Interviewer: The target is an ArsR family transcriptional regulator from Weissella: MDEKLSEFFKLFSNVLRLKILKILADHEQNVSDLVTATGYSQSNISQQLKMLKQADIVSSHKHGKQVFYVLKDDHIRSIIALATTHLEEKL

The starting minibinder is: DKEIMRFLSKMTSQEQLDYLSREAIATLRELVAEAQGNREEQEAAFWGILFGALLLLDRGGVSPEIAQEAARRIASEFRRLRAQ

Modelled complex:
């Protein structure tokens, strides 16, 4: 279990994943917008979103021909806010 | 992850706090060492570990007081590591 937990924590300890989650906390985004906002490749962002969706952290919906991603619920949003607050409390 | 939650569901909230905080801190120490002074990587490690620990505690239904204590322990260790 210790190793499985370590892998779980490492799943979220990624600079790109942090950027994606912070952006989605403000508003929903499609992959193209995330590419523009982060400067990372489409394949890298799609991989991150797939992992976040599998972990039940984000969900997706179709609007026209585009797929948009959003935080799963307000619990996720609150946790992101709390973690970000503790990070920003550093001088 | 359903397997992690099944394991944790056999623990009290205090046991979950103690176990998750210990494992989160162990992983934090590893990732901070691997970052070799890179501030962005250190901050991503801290944020990600804190987020993961809080997520598991929230899904376990612990009180806000327990969740805040986990955050305090992890943040305290991050400050210690950054001060070295």
């Amino acid at each position: 279990m210790d190793e499985k937990l370590s892998e779980f924590f490492k799943l979220f300890s990624n600079v790109l994943r942090l950027k994606i989650l912070k952006i989605l906390a403000d508003h929903e985004q499609n992959v193209s917008d995330l590419v523009t906002a982060t400067g990372y490749s489409q394949s890298n962002i799609s991989q991150q979103l797939k992992m976040l969706k599998q972990a039940d952290i984000v969900s997706s919906h179709k609007h026209g021909k585009q797929v948009f991603y959003v935080l799963k619920d307000d619990h996720i949003r609150s946790i992101i806010a709390l973690a970000t607050t503790h990070l920003e409390e550093k001088l | 992850d359903k397997e992690i939650m099944r394991f944790l569901s056999k623990m009290t909230s205090q046991e979950q706090l103690d176990y998750l905080s210990r494992e989160a801190i162990a992983t934090l120490r590893e990732l901070v060492a691997e970052a070799q002074g890179n501030r962005e990587e250190q901050e991503a490690a801290f944020w990600g570990i804190l987020f993961g620990a809080l997520l598991l505690l929230d899904r376990g239904g612990v009180s806000p007081e327990i969740a805040q204590e986990a955050a305090r322990r992890i943040a305290s260790e991050f400050r210690r590591l950054r001060a070295q």

Designer: All structures and binding effects here are computed, and confirming them would take experiments.

Interviewer: How does the binder replacement L20Y affect recognition of the target?

Designer: Predicted recognition looks essentially the same. Leucine and tyrosine both rest against target L5 from the binder's second helix, so the larger ring appears to add little. Leucine stays.

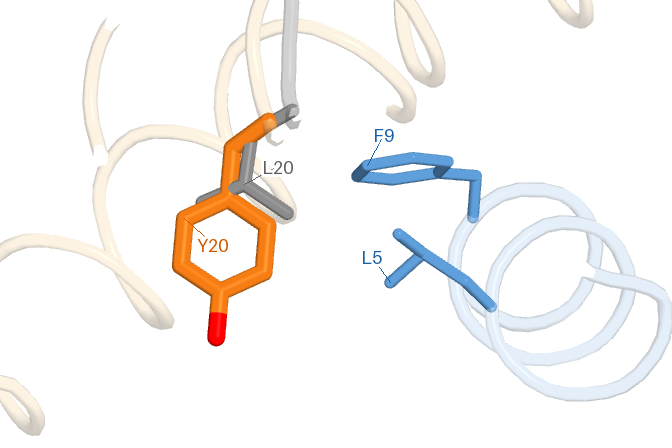
L20Y beside target L5 and F9, with the old side chain gray, the new one orange and target residues blue. Throughout, dashed lines are the polar contacts of just the one model drawn; the text counts only contacts that most of the models share.

Interviewer: True or false: E23V with A75T changes binding very little.

Designer: False; predicted binding improves. In helix 2, valine removes a negative charge near target D2 and lies against target L5, S6 and F9. In helix 4, threonine adds a hydrogen bond to target H86. Less repulsion, better nonpolar packing or the new bond could each help, and this step cannot separate them. Both replacements carry forward.

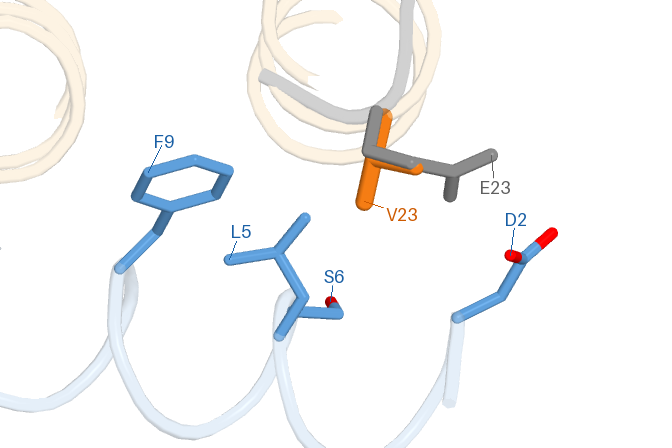
E23V with target D2, L5, S6 and F9.

Interviewer: Does I49A make the binder stick better?

Designer: Yes, modelled binding improves, and alanine is kept. Either side chain at this helix 3 position only grazes target F9 and S13. Binder F51 gains contact with target I76, while hydrogen bonds to target S13 and H86 disappear. A smaller residue may let the helix settle better, though the contacts give no clear explanation.

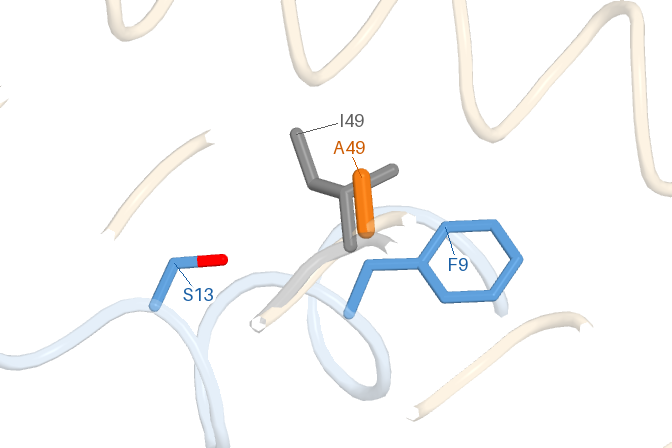
I49A with target F9 and S13.

Interviewer: What does A67I do to recognition?

Designer: It is predicted to stay about the same. Alanine in helix 4 has no stable contact with the target, and isoleucine only just reaches target L82, probably burying too little surface to matter. Alanine remains.

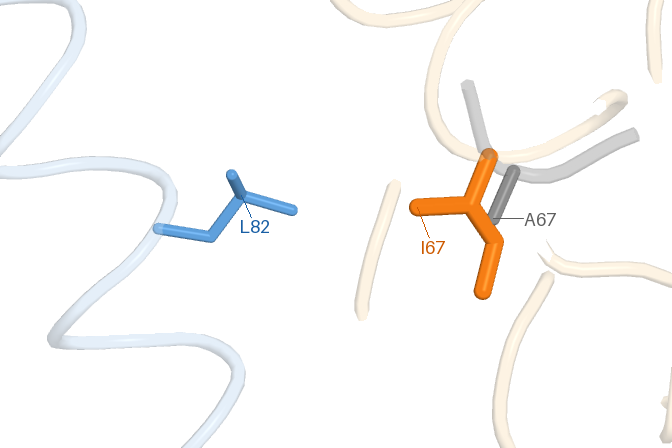
A67I with target L82.

Interviewer: True or false: against the best design so far, W47F with R82K makes little difference.

Designer: False; computed binding deteriorates, so neither is kept. Binder W47, in helix 3, nestles among target L18, L21, I80, A83 and L87 and hydrogen-bonds to T84. Phenylalanine loses that bond and the L87 contact, while lysine at binder position 82 gives up a faint touch on target L91. The tryptophan seems the likelier cause, but the two changed together.

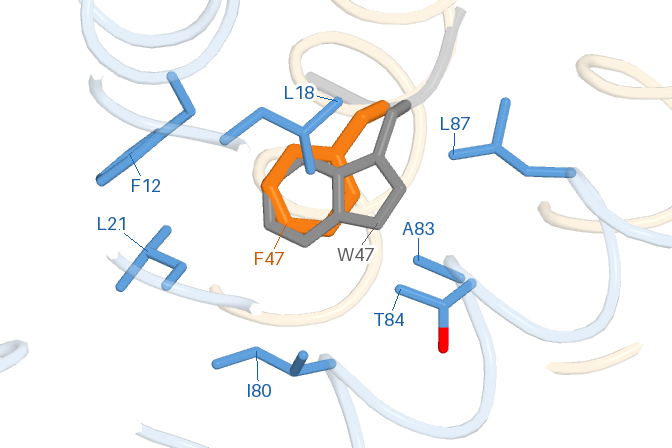
W47F with target L18, L21, I80, A83, T84 and L87.

Interviewer: Does W47Y give a tighter hold?

Designer: No, predicted binding is far worse. Tyrosine still hydrogen-bonds to target T84 and now reaches K22, but loses L21 and I80. Keeping that bond apparently cannot substitute for the fit of tryptophan's double ring.

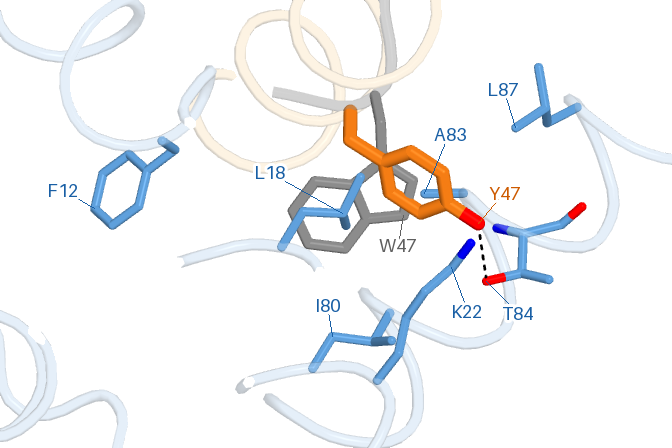
W47Y with target L18, K22, I80, A83, T84 and L87.

Interviewer: How does W47F alone affect recognition?

Designer: Recognition is predicted to suffer. The contact with target L87 and the bond to T84 go again, as expected of a smaller ring with no hydrogen-bond donor. This replacement is costly even without R82K, so tryptophan stays.

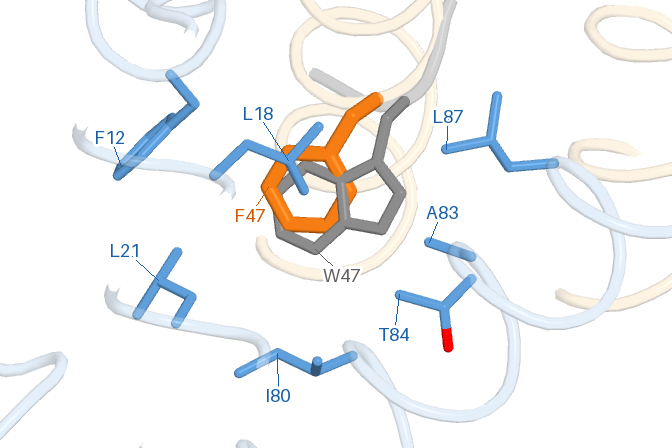
W47F amid target L18, L21, I80, A83, T84 and L87.

Interviewer: True or false: G48F leaves binding much as it is.

Designer: False; modelled binding deteriorates sharply. This helix 3 glycine lightly brushes target F9, F12 and S13. Phenylalanine presses against target F12, S13, N14, R17, L18 and L21, but binder F51 loses target F12 and I76. The ring probably crowds a tight space and disturbs neighbouring packing. Glycine is retained.

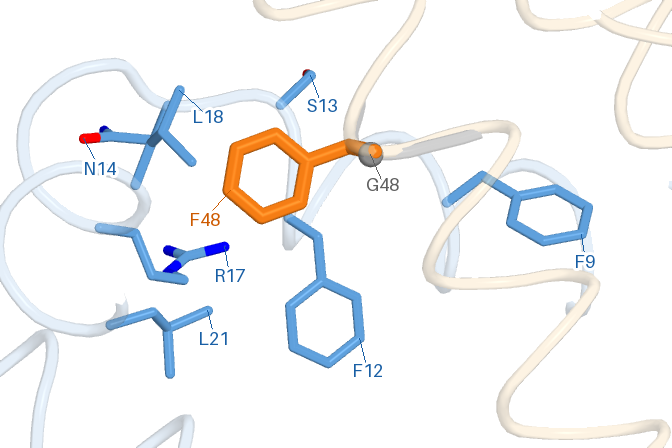
G48F with target F9, F12, S13, N14, R17, L18 and L21.

Interviewer: Do E40G and W47I together make the binder stick better?

Designer: No, they make predicted binding worse, and both are dropped. Glycine removes binder E40's salt bridge to target K19 and most of its contact with target V15, and may loosen helix 3. Isoleucine keeps target L18, A83 and L87 but misses L21, I80 and T84. Either replacement could contribute.

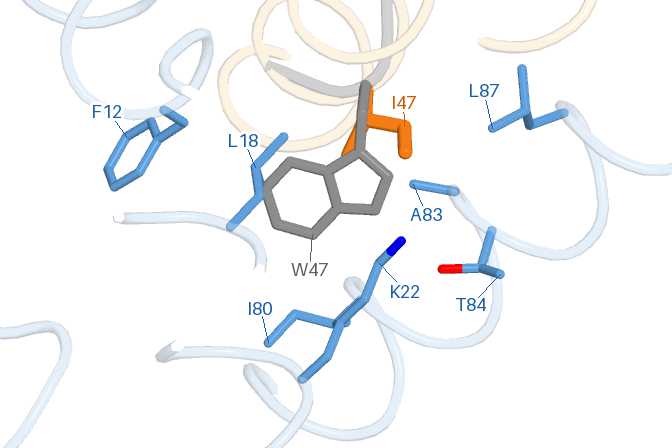
W47I with target L18, I80, A83, T84 and L87.

Interviewer: What is the effect of W47S on recognition?

Designer: Computed recognition suffers greatly. Of tryptophan's partners, serine reaches only target L18. A small polar side chain presumably leaves this hydrophobic patch largely uncovered, and the best design so far is unchanged.

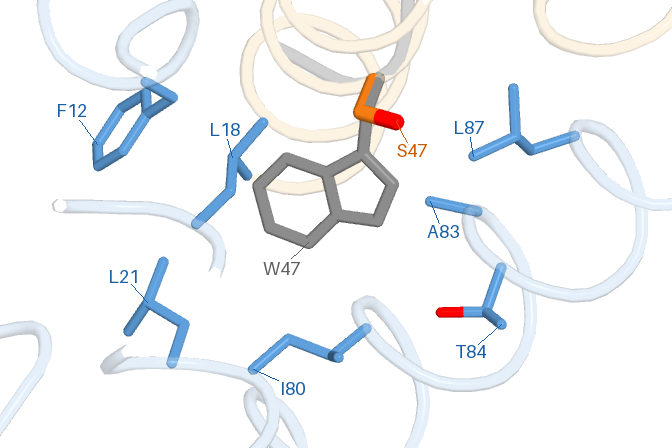
W47S with target L18, L21, I80, A83, T84 and L87.

Interviewer: True or false: D1S changes binding very little.

Designer: False; binding is predicted to improve, and serine carries forward. Aspartate, in the loop that begins the binder, has no lasting target contact, and serine merely skims target F8. That hardly explains the gain, although removing a charge near a nonpolar surface might help.

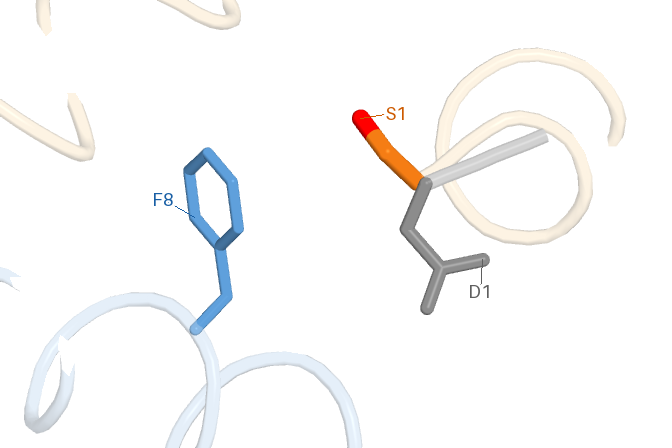
D1S with target F8.

Interviewer: With that serine in place, does W47F improve binding?

Designer: No, predicted binding worsens. Phenylalanine again gives up target L87 and the bond to T84. New contacts from binder A44 and F51 to target S13 and I57, respectively, apparently fail to compensate, so tryptophan is kept.

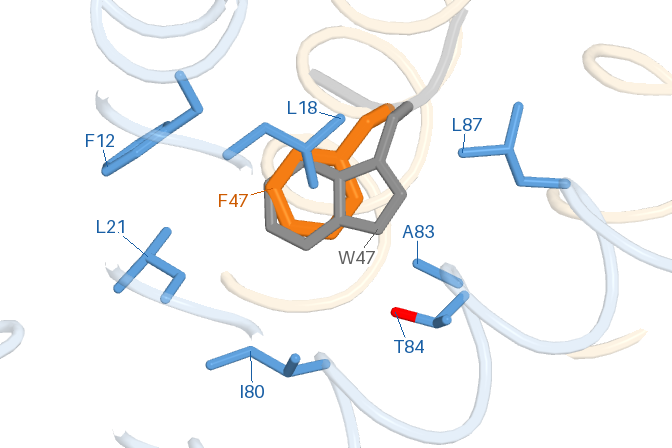
W47F beside target L18, L21, I80, A83, T84 and L87.

Interviewer: How does recognition respond to F46W?

Designer: It suffers in the prediction. Binder F46, in helix 3, lies against target H86 and L87. Tryptophan keeps both and adds target L91, but binder W47 loses target L87 and binder F51 loses target I76. The extra bulk may displace its neighbours, and phenylalanine stays.

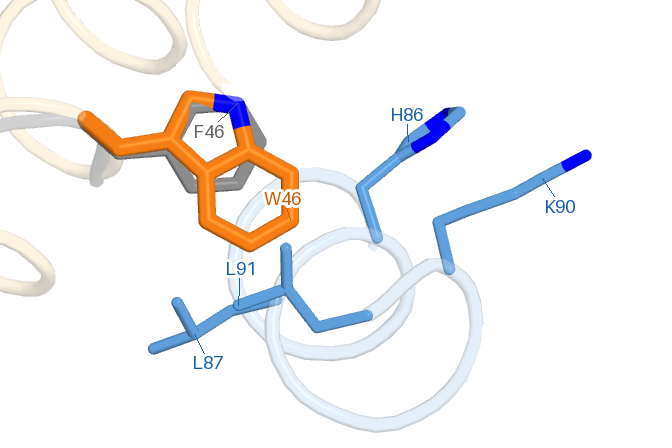
F46W with target H86, L87, K90 and L91.

Interviewer: True or false: E3D with Y19H has little effect relative to the best design so far.

Designer: True, as modelled. In helix 1, aspartate preserves the salt bridge to target K4. In helix 2, histidine still hydrogen-bonds to target D2, though tyrosine's bond to that residue's backbone and its packing against target M1, D2 and L5 are gone. The surviving polar links may be enough. Neither replacement is adopted.

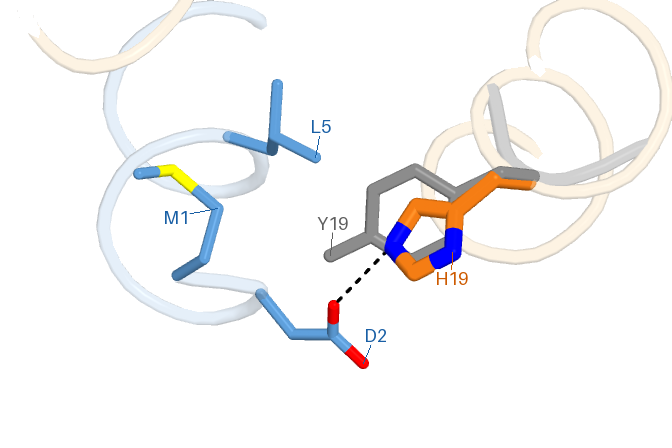
Y19H with target M1, D2 and L5.

Interviewer: Does F78A strengthen the hold on the target?

Designer: No, expected binding stays roughly where it was. Phenylalanine in helix 4 leans on L91, the target's last residue, whereas alanine just brushes target L87. That peripheral contact may be dispensable, or offset as binder L50 and R82 pick up target L87. Phenylalanine remains.

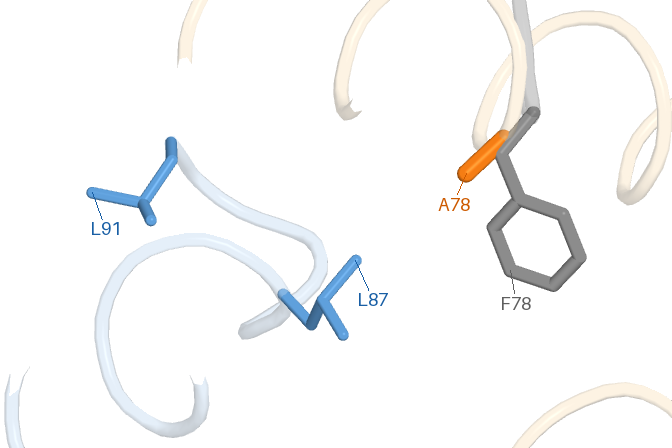
F78A with target L87 and L91.

Interviewer: What do E41I and A49H together do to recognition?

Designer: Predicted recognition suffers, and neither helix 3 replacement is kept. Isoleucine loses glutamate's slight touch on target V15. Histidine sits against target F9 and hydrogen-bonds to S13, but binder T27 loses target F9, and binder E30 loses its salt bridge to target K10. Crowding at position 49 would fit the earlier gain from alanine, though this step does not isolate it.

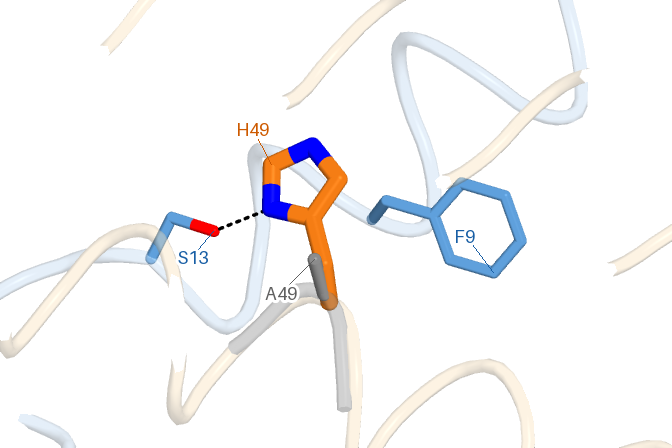
A49H with target F9 and S13.

Interviewer: True or false: E40D hardly alters binding.

Designer: True, according to the prediction. The shorter aspartate loses the salt bridge to target K19 and most of the contact with target V15, suggesting that neither is essential. Glutamate stays.

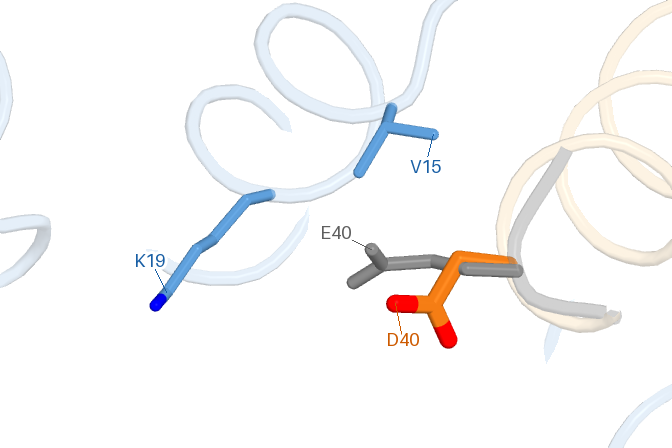
E40D with target V15 and K19.

Interviewer: Which design ranks best overall?

Designer: The one carrying D1S, E23V, I49A and A75T. It is predicted to bind far better than the start, with a confidently modelled interface: SKEIMRFLSKMTSQEQLDYLSRVAIATLRELVAEAQGNREEQEAAFWGALFGALLLLDRGGVSPEIAQEAARRITSEFRRLRAQ

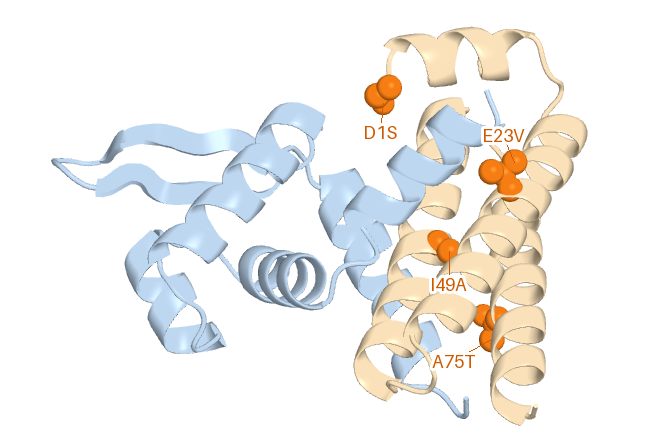
The whole final complex, with the target pale blue, the binder pale orange and side chains that differ from the start as orange spheres.

Interviewer: What does this target want from a binder?

Designer: The predictions favor a closely fitted hydrophobic face on binder helix 3. Tryptophan at 47 outranks every alternative tried, spanning target L18, L21, I80, A83 and L87 while bonding to T84. Binder F46, L50, F51 and L54 to L56 extend that face, though of these only F46 was varied. The predictions also favor glycine at 48 and alanine at 49, and disfavor extra bulk at 46 or 48 even when it adds contacts.

Elsewhere on the binder, they favor serine over aspartate at position 1, and the pairing of T75 with a nonpolar V23 facing target D2, L5 and F9. Binder E3, Y19, R22, T27 and E30 supply polar links to the target's first helix. Binder positions 20, 40, 67 and 78 look more forgiving, while the clearest things to avoid are replacing W47 and filling the space beside it.